Substitutions in a minibinder against a Cytophagales cupin domain-containing protein

The starting design is an 81-residue helical minibinder that lies across the strands of its target, a cupin domain-containing protein from Cytophagales. All structures and outcomes here come from computation, not experiment.

Target sequence: MNMPLHIEERALYQNDLFKVVQLAGAERQRLRTRYATGEQFMIVKKGRLIIHLNGTDHELSRGKTLVVPAGQPYGLRAMTSFEVISVMGPSVVTTFADE

Starting design: MEEEEIAKELNRLAEEIIERLKKIEDKKARRIFLKAASAHFPPEVYELILESEEFDDEEVLEIIERLLRFMAKRLLEELSQ

Predicted starting complex, target first:
């Protein structure tokens, strides 16, 4: 029996204008490919990871940022333990994209 | 005036904020300015970044510049709809 998926998504803040979510995970963990209904501004607080977006692998480390456009499928794989802060509109939701 | 022109003016405001931010060299004064300027933005994002000792001053400035541009763009999109 495998351990549960461990990339955590934690809501940090929400008001009428913005929502902030923390993504945190361990080395070699992956997010299932998804897309969001609105734009996301991601800030890498700790660690290293790759975000696969629009056919390109974006290697990101502490202090780097990436804008994920609305409707664009993206995936994430952790190269180390990591923390990412994602800022978006308050009604933005994610939907799993088919494999 | 047209919504598109209002959106452009909000972008110009964001650029002005960024230019003023670049002129503030003292780290504590910069953080105070950001808190005051963020009344309509997610304050926990600024506090999380500013209270973290993991970022040096150049990293903080770059992150905040990009965040302000993103937030200005998002506010402009809200006005367009």
């Amino acid at each position: 029996m495998n351990m549960p998926l461990h990339i955590e998504e934690r809501a940090l803040y929400q008001n009428d204008l913005f929502k902030v979510v923390q993504l945190a995970g361990a080395e070699r963990q992956r997010l299932r490919t998804r897309y969001a209904t609105g734009e996301q501004f991601m800030i890498v607080k700790k660690g290293r990871l790759i975000i696969h977006l629009n056919g390109t692998d974006h290697e990101l480390s502490r202090g780097k940022t990436l804008v994920v456009p609305a409707g664009q499928p993206y995936g994430l794989r952790a190269m180390t333990s990591f923390e990412v802060i994602s800022v978006m509109g308050p009604s933005v939701v994610t939907t799993f994209a088919d494999e | 005036m047209e919504e598109e022109e209002i959106a452009k003016e909000l972008n110009r405001l964001a650029e002005e904020i960024i230019e003023r931010l670049k002129k503030i060299e003292d780290k504590k004064a910069r953080r105070i300015f950001l808190k005051a300027a963020s009344a309509h933005f997610p304050p926990e994002v600024y506090e999380l970044i500013l209270e973290s000792e993991e970022f040096d001053d150049e990293e903080v400035l770059e992150i905040i510049e990009r965040l302000l541009r993103f937030m200005a763009k998002r506010l402009l999109e809200e006005l367009s709809q």

The binder's third helix and the proline before it cover target Leu12, Tyr13, Phe18 and Val20. The following loop reaches target Arg62, and the fourth helix runs over target Ile43, Phe41, Glu39 and Phe18. Each variant is made from and compared with the reference, meaning the best design so far. Substitutions are always in the binder.

Judged against the starting design, Leu67Ile/Lys73Ala/Arg74Lys confers diminished predicted binding. In the reference, Leu67 rests on target Phe41, Lys73 forms a salt bridge with target Glu39, and Arg74 hydrogen-bonds to the backbone of target Leu17. The variant cannot be placed reliably on the target, so the loss cannot be traced to any one contact.

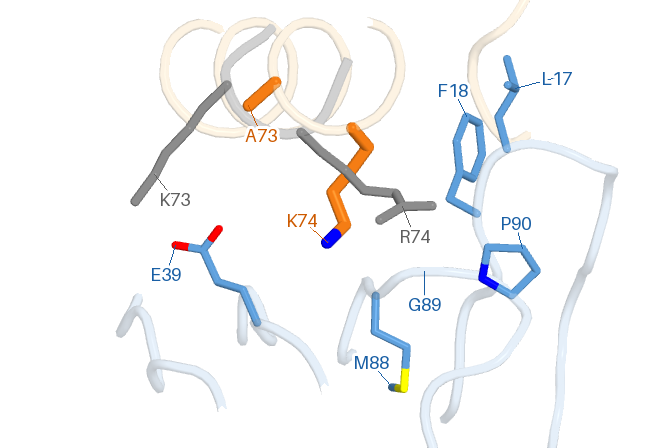
Arg74Lys and Lys73Ala near target Leu17, Phe18 and Glu39, with old side chains gray, new ones orange and target residues blue. Throughout, dashed lines are the polar contacts of just the one model drawn; some don't hold up in repeat predictions, and the text doesn't count them.

Here Glu44Pro/Leu48Met/Phe70Trp is examined. Predicted binding is enhanced, and the variant becomes the reference. Pro44 keeps target Leu12 and Tyr13 and adds Val20, while Met48 lies against target Ile43 and Lys45. Trp70 newly reaches target Phe18 and Val67 and hydrogen-bonds to target Glu39. A broad indole with an NH donor plausibly suits this nonpolar patch with an acidic rim, though the three effects are not separated.

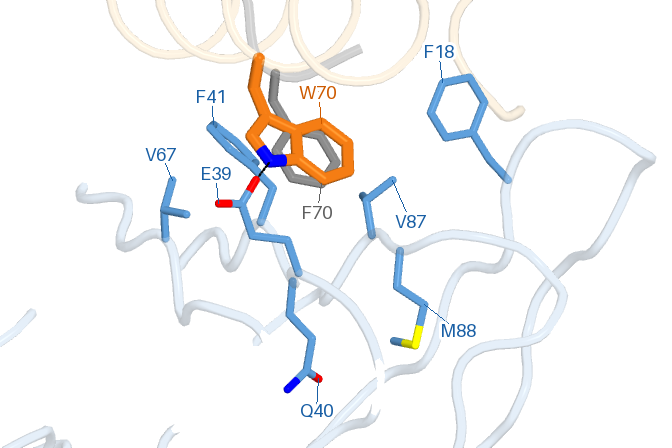
Phe70Trp among target Phe18, Glu39, Phe41, Val67 and Val87.

So, Ala29Gly/Glu59Asp/Leu75Ile versus the reference: the variant is predicted to bind tighter and is carried forward. The shorter Asp59 trades a salt bridge with target Arg62 for one with target Lys64 and settles against target Gly63, while binder Glu54 takes over the arginine. This extra charge pairing may explain the gain, since Gly29 has no persistent contact and Ile75 only grazes target Phe18.

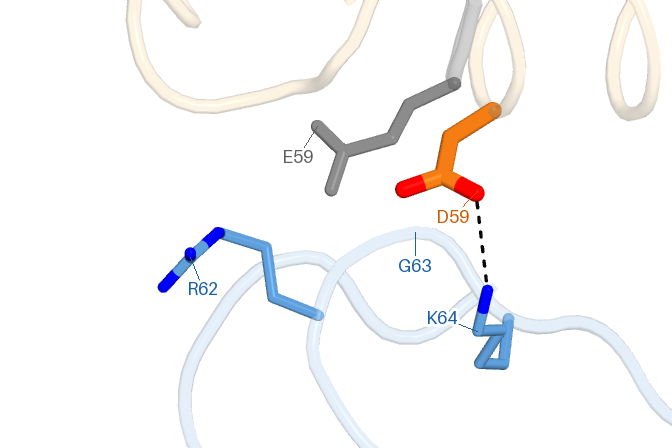
Glu59Asp beside target Arg62, Gly63 and Lys64.

One would expect the Met71Arg variant, compared with the reference, to bind more weakly. Arginine still lies on target Phe18, but binder Trp70 loses that ring and binder Asp59 loses its salt bridge. A charged group probably suits this aromatic spot less well than nonpolar methionine, which stays.

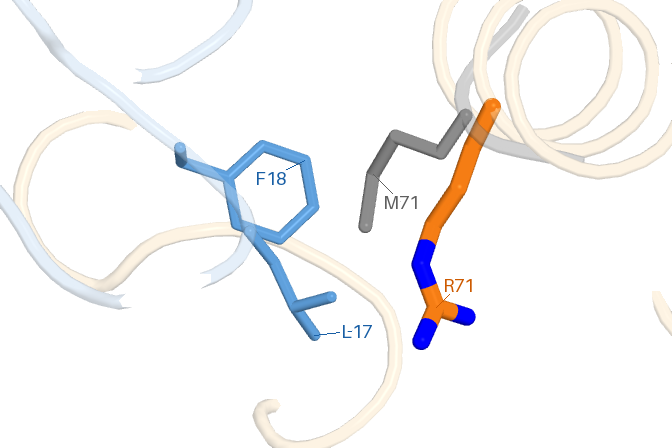
Met71Arg beside target Leu17 and Phe18.

The computed affinity of the Pro44Tyr variant, set against the reference, comes out far behind. Tyrosine retains target Leu12 and Tyr13 but misses Val20, and binder Pro42 and Pro43 both come away from target Tyr13. The bulky ring seems to disturb a close fit at the start of the third helix.

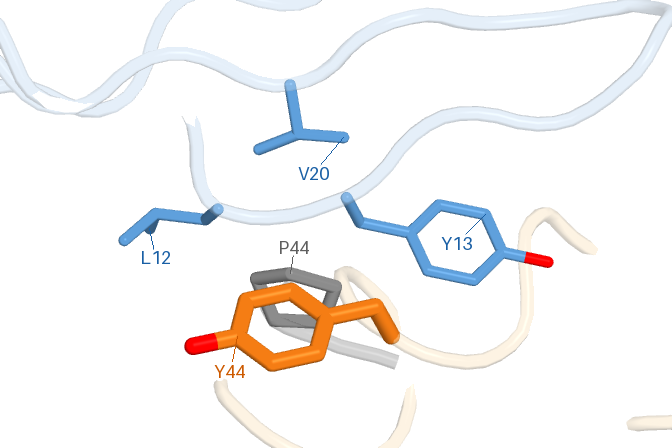
Pro44Tyr with target Leu12, Tyr13 and Val20.

Scored: Lys35Arg/Met71Gln/Lys73Arg. Predicted verdict: loss. Arg35 makes no lasting contact, and Arg73 preserves the salt bridge to target Glu39. The polar Gln71 only brushes target Phe18, which also slips from binder Trp70, so poorer coverage of that ring is the likeliest cause.

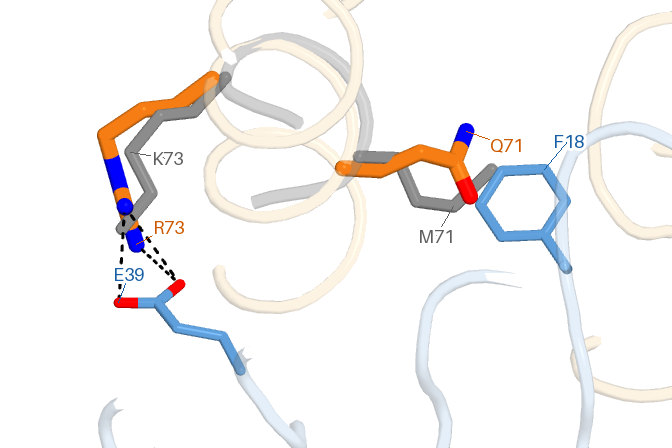
Lys73Arg and Met71Gln with target Phe18 and Glu39.

Judged against the reference, Leu67Ala lowers predicted binding. Alanine still meets target Phe41, but a methyl group presumably buries less of the ring than leucine does. Binder Asp59 also parts from target Gly63.

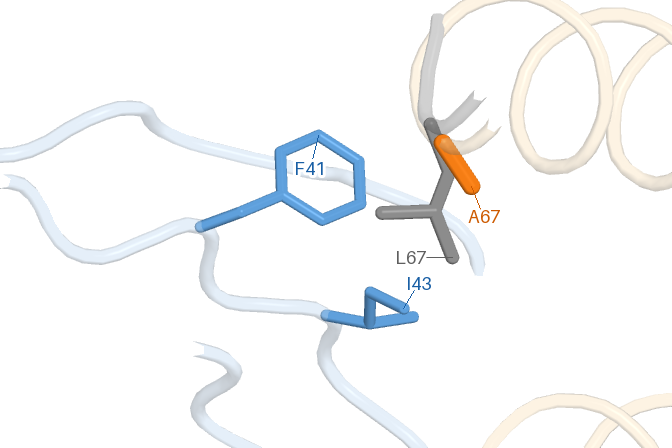
Leu67Ala near target Phe41 and Ile43.

Here Asp59Glu/Trp70Phe/Leu79Ile is examined. Modelled binding is greatly diminished. Glu59 gives up target Gly63 and Lys64, and Phe70 loses target Phe18, Val67 and the hydrogen bond to Glu39. Binder position 79 has no regular contact either way, so the two returns to starting residues are the probable cause.

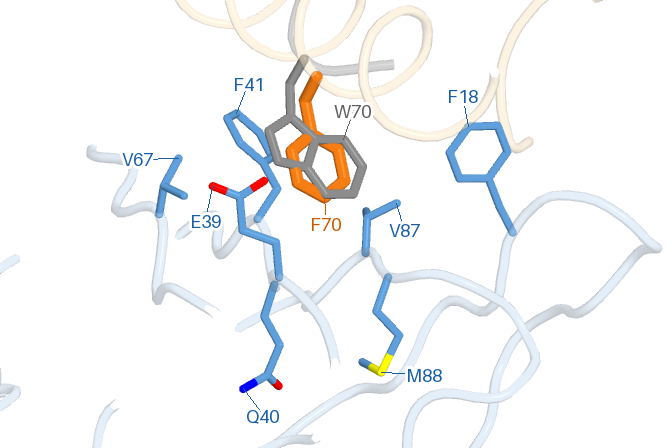
Trp70Phe among target Phe18, Glu39, Phe41 and Val67.

So, Met48Gly/Asp59Glu/Leu67Gln versus the reference: the variant is predicted to bind far more weakly. It yields no trustworthy bound structure. Glycine removes the side chain that covers target Ile43, Lys45 and Ile85, and glutamine brings a polar amide to the position facing target Phe41. Either could hurt, as could lengthening the acid paired with target Lys64.

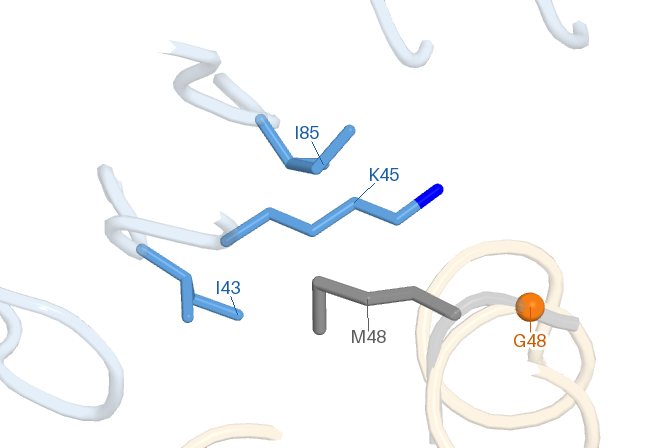
Met48Gly near target Ile43, Lys45 and Ile85.

One would expect the Arg66Asn/Met71Gln variant to bind more weakly than the reference. Asn66 keeps both the contact with target Phe41 and the hydrogen bond to target Thr65, whereas Gln71 again scarcely reaches target Phe18. That points toward binder position 71, although the binder's three consecutive prolines also lose some packing.

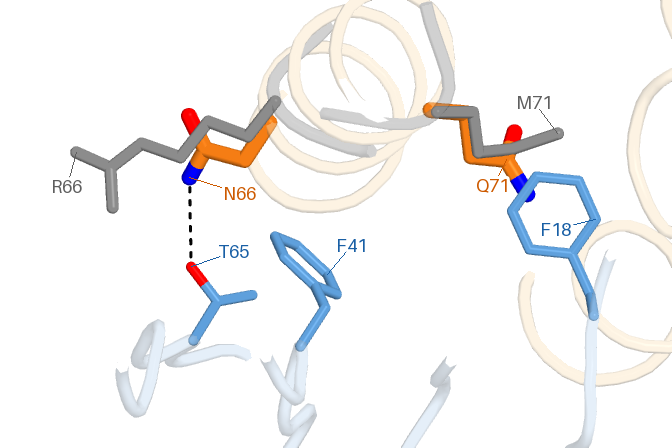
Arg66Asn and Met71Gln with target Phe18, Phe41 and Thr65.

The predicted affinity of the Glu3Leu/Glu19Arg variant comes out ahead of the reference, and both substitutions are kept. These first-helix positions hold no stable contact with the target before or after, and binder Met48 loses target Ile85. The contacts do not explain the gain.

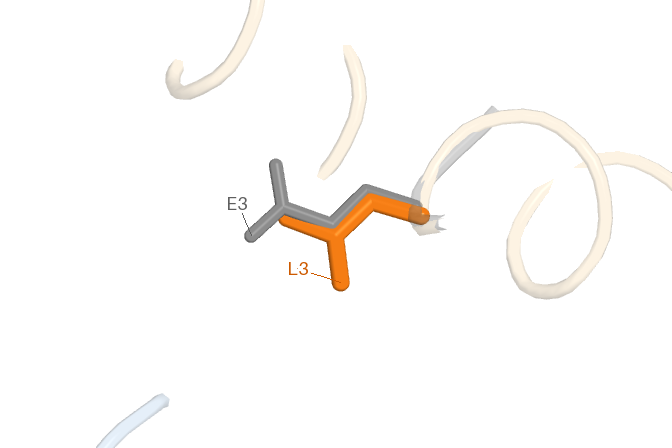
Glu3Leu, with no target residue close enough to draw.

Scored: Pro44Asn/Leu67Phe. Predicted verdict: large loss. Asn44 holds only target Leu12, letting go of Tyr13 and Val20. Phe67 stays on target Phe41 and adds Val87. Losing proline's nonpolar fit would echo the tyrosine result, but a cost from the larger ring at binder position 67 cannot be excluded.

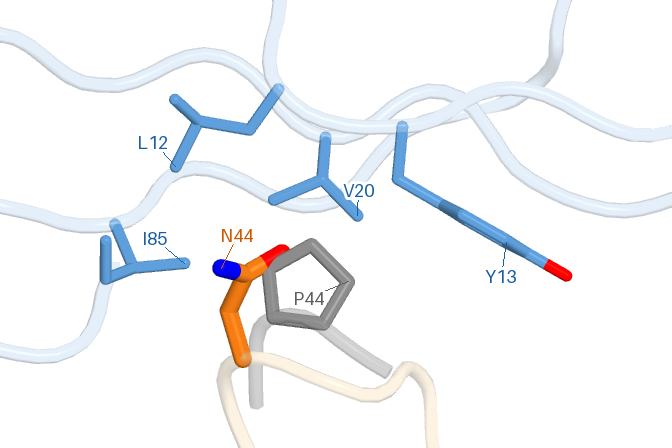
Pro44Asn near target Leu12, Tyr13 and Val20.

Judged against the reference, Pro42Ser/Pro44Val/Trp70Val confers sharply diminished predicted binding. No dependable placement emerges. The variant removes two prolines that cover target Tyr13 and Val20, along with the indole spanning target Phe18 to Val87, so two patches may be weakened at once.

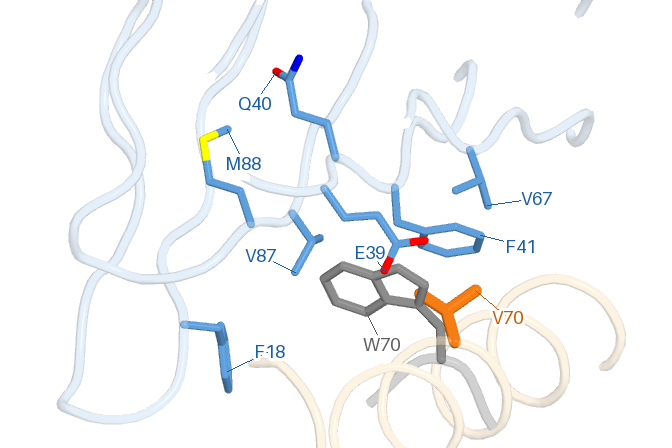
Trp70Val among target Phe18, Glu39, Phe41 and Val87.

Here Met48Asn/Phe55Met/Ile75Ser is examined. Computed binding is much reduced. Asn48 gains a hydrogen bond to target Lys45 but leaves target Ile43. In the binder's loop, Met55 misses target Gly63, while Ser75 loses a faint contact with target Phe18 and binder Asp59 loses its salt bridge. The new hydrogen bond apparently cannot repay these losses.

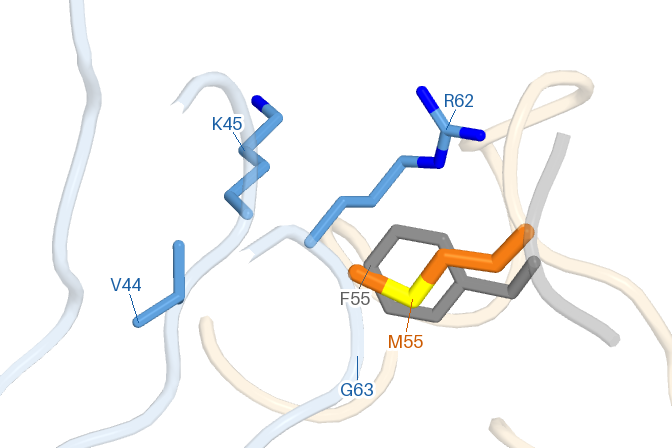
Phe55Met with target Val44, Lys45, Arg62 and Gly63.

So, Trp70Phe/Ala72Gly/Lys73Arg versus the reference: the variant is modelled as the weaker binder. Arg73 maintains the salt bridge to target Glu39, but Phe70 cannot hydrogen-bond to that residue and again falls short of target Phe18 and Val67. Gly72 is off the interface, though glycine may loosen the helix.

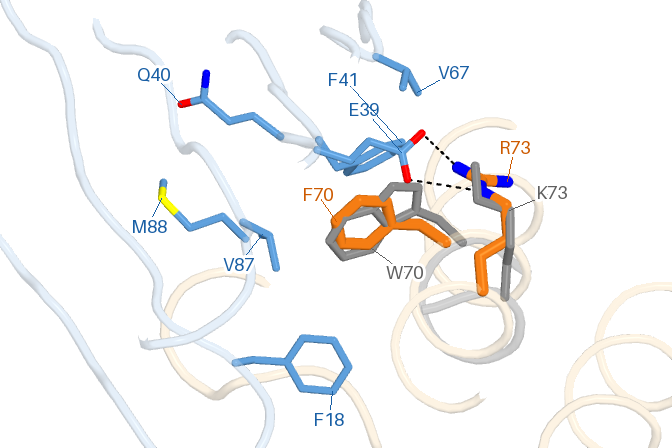
Trp70Phe and Lys73Arg near target Phe18, Glu39, Phe41 and Val67.

One would expect the Asp59Tyr/Leu67Met/Met71Phe variant to bind far more weakly than the reference. Tyr59 lies along target Gly63 and Lys64 but has no charge for the salt bridge. Met67 and Phe71 keep their respective partners, target Phe41 and Phe18. The missing ion pair is the clearest change, although altered nonpolar shapes may contribute.

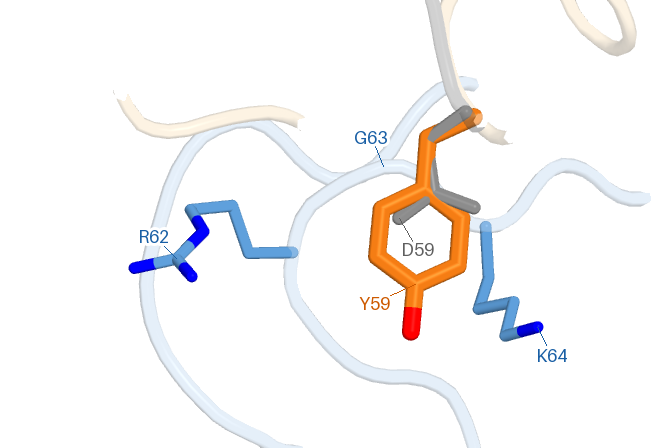
Asp59Tyr beside target Arg62, Gly63 and Lys64.

The computed affinity of the Glu78Lys variant, set against the reference, comes out ahead, and the lysine is adopted. Near the end of the fourth helix, glutamate has no lasting partner, whereas lysine leans on target Leu17. Its longer hydrocarbon stem probably helps, and its charge may better suit nearby target Asp16, though no salt bridge appears.

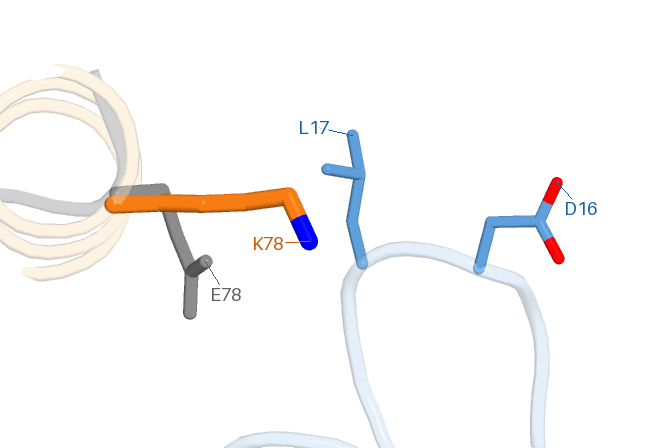
Glu78Lys near target Asp16 and Leu17.

Scored: Glu54Ile/Asp59Met/Ile75Leu. Predicted verdict: large loss. Ile54 retains the backbone hydrogen bond to target Arg62, Met59 still touches target Gly63, and Leu75 keeps target Leu17 and Phe18. The salt bridges to target Arg62 and Lys64 both vanish, suggesting that packing cannot replace charge along this basic stretch.

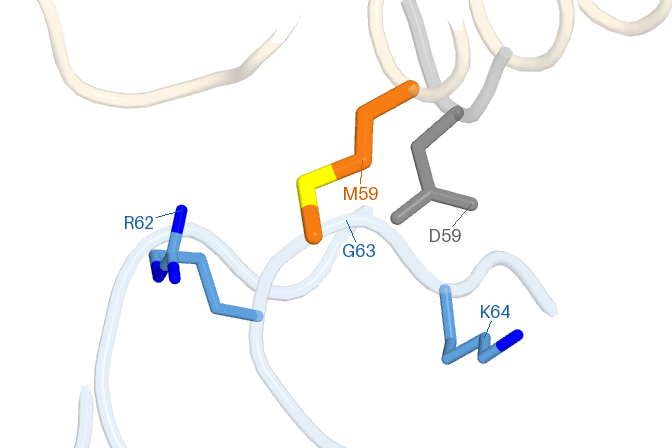
Asp59Met beside target Arg62, Gly63 and Lys64.

Judged against the reference, Leu21Tyr/Ser52Asn/Lys73Arg confers improved predicted binding and is kept. Unlike serine, the loop residue Asn52 hydrogen-bonds to the backbone of target Lys45. Tyr21 has no sustained contact, and Arg73 now only skims target Glu39, without the salt bridge. The new hydrogen bond is a plausible source of the gain, but it is not tested alone.

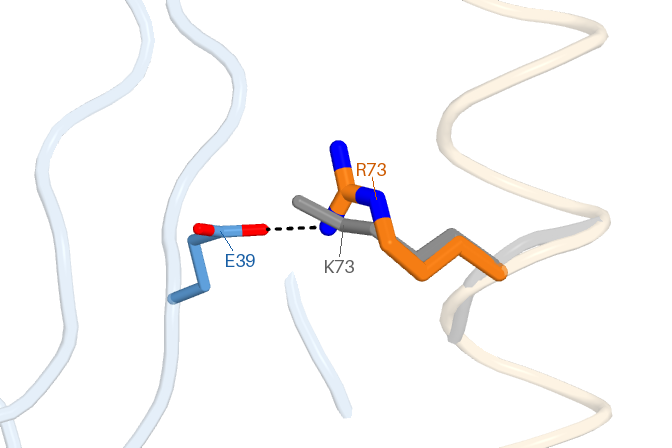
Lys73Arg with target Glu39.

This last variant is the best overall and is predicted to bind far better than the start. It carries Glu3Leu/Glu19Arg/Leu21Tyr/Ala29Gly/Glu44Pro/Leu48Met/Ser52Asn/Glu59Asp/Phe70Trp/Lys73Arg/Leu75Ile/Glu78Lys. Its interface is modelled with confidence, and binder Leu3 now reaches target Leu17.

Final design: MELEEIAKELNRLAEEIIRRYKKIEDKKGRRIFLKAASAHFPPPVYEMILENEEFDDEDVLEIIERLLRWMARRILEKLSQ

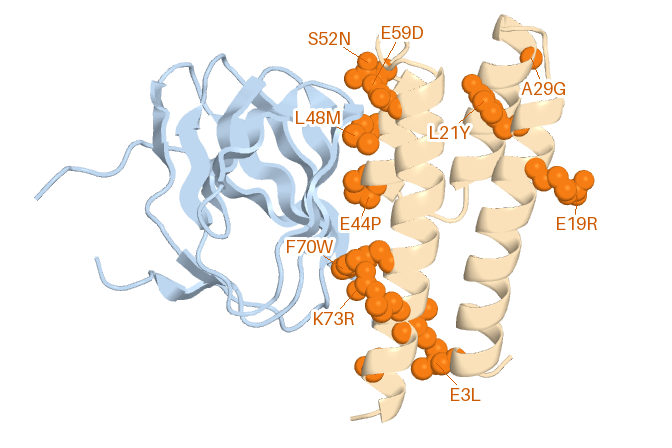
The final complex, with the target pale blue, the binder pale orange and side chains that differ from the start as orange spheres.

Against this target, the predictions favor a close nonpolar fit bordered by matched polar groups. In the binder's fourth helix, they favor tryptophan at 70, spanning target Phe18, Phe41 and Val67 while hydrogen-bonding to Glu39, with leucine at 67 on target Phe41 and methionine at 71 on target Phe18. In the third helix, they favor compact proline at 44 against target Leu12, Tyr13 and Val20, and a long nonpolar side chain at 48 over target Ile43.

At the edges, the favored binder has Glu54 and the short Asp59 facing target Arg62 and Lys64, Phe55 over target Gly63, Asn52 at the backbone of target Lys45, and Ile75 and Lys78 on target Leu17. Single substitutions support the choices at binder positions 44, 67, 71 and 78, while the rest are inferred from combined changes. The predictions disfavor replacing Pro44, shrinking Leu67 or Trp70, putting polar or charged groups at 71, and removing the acids that face the target's basic stretch.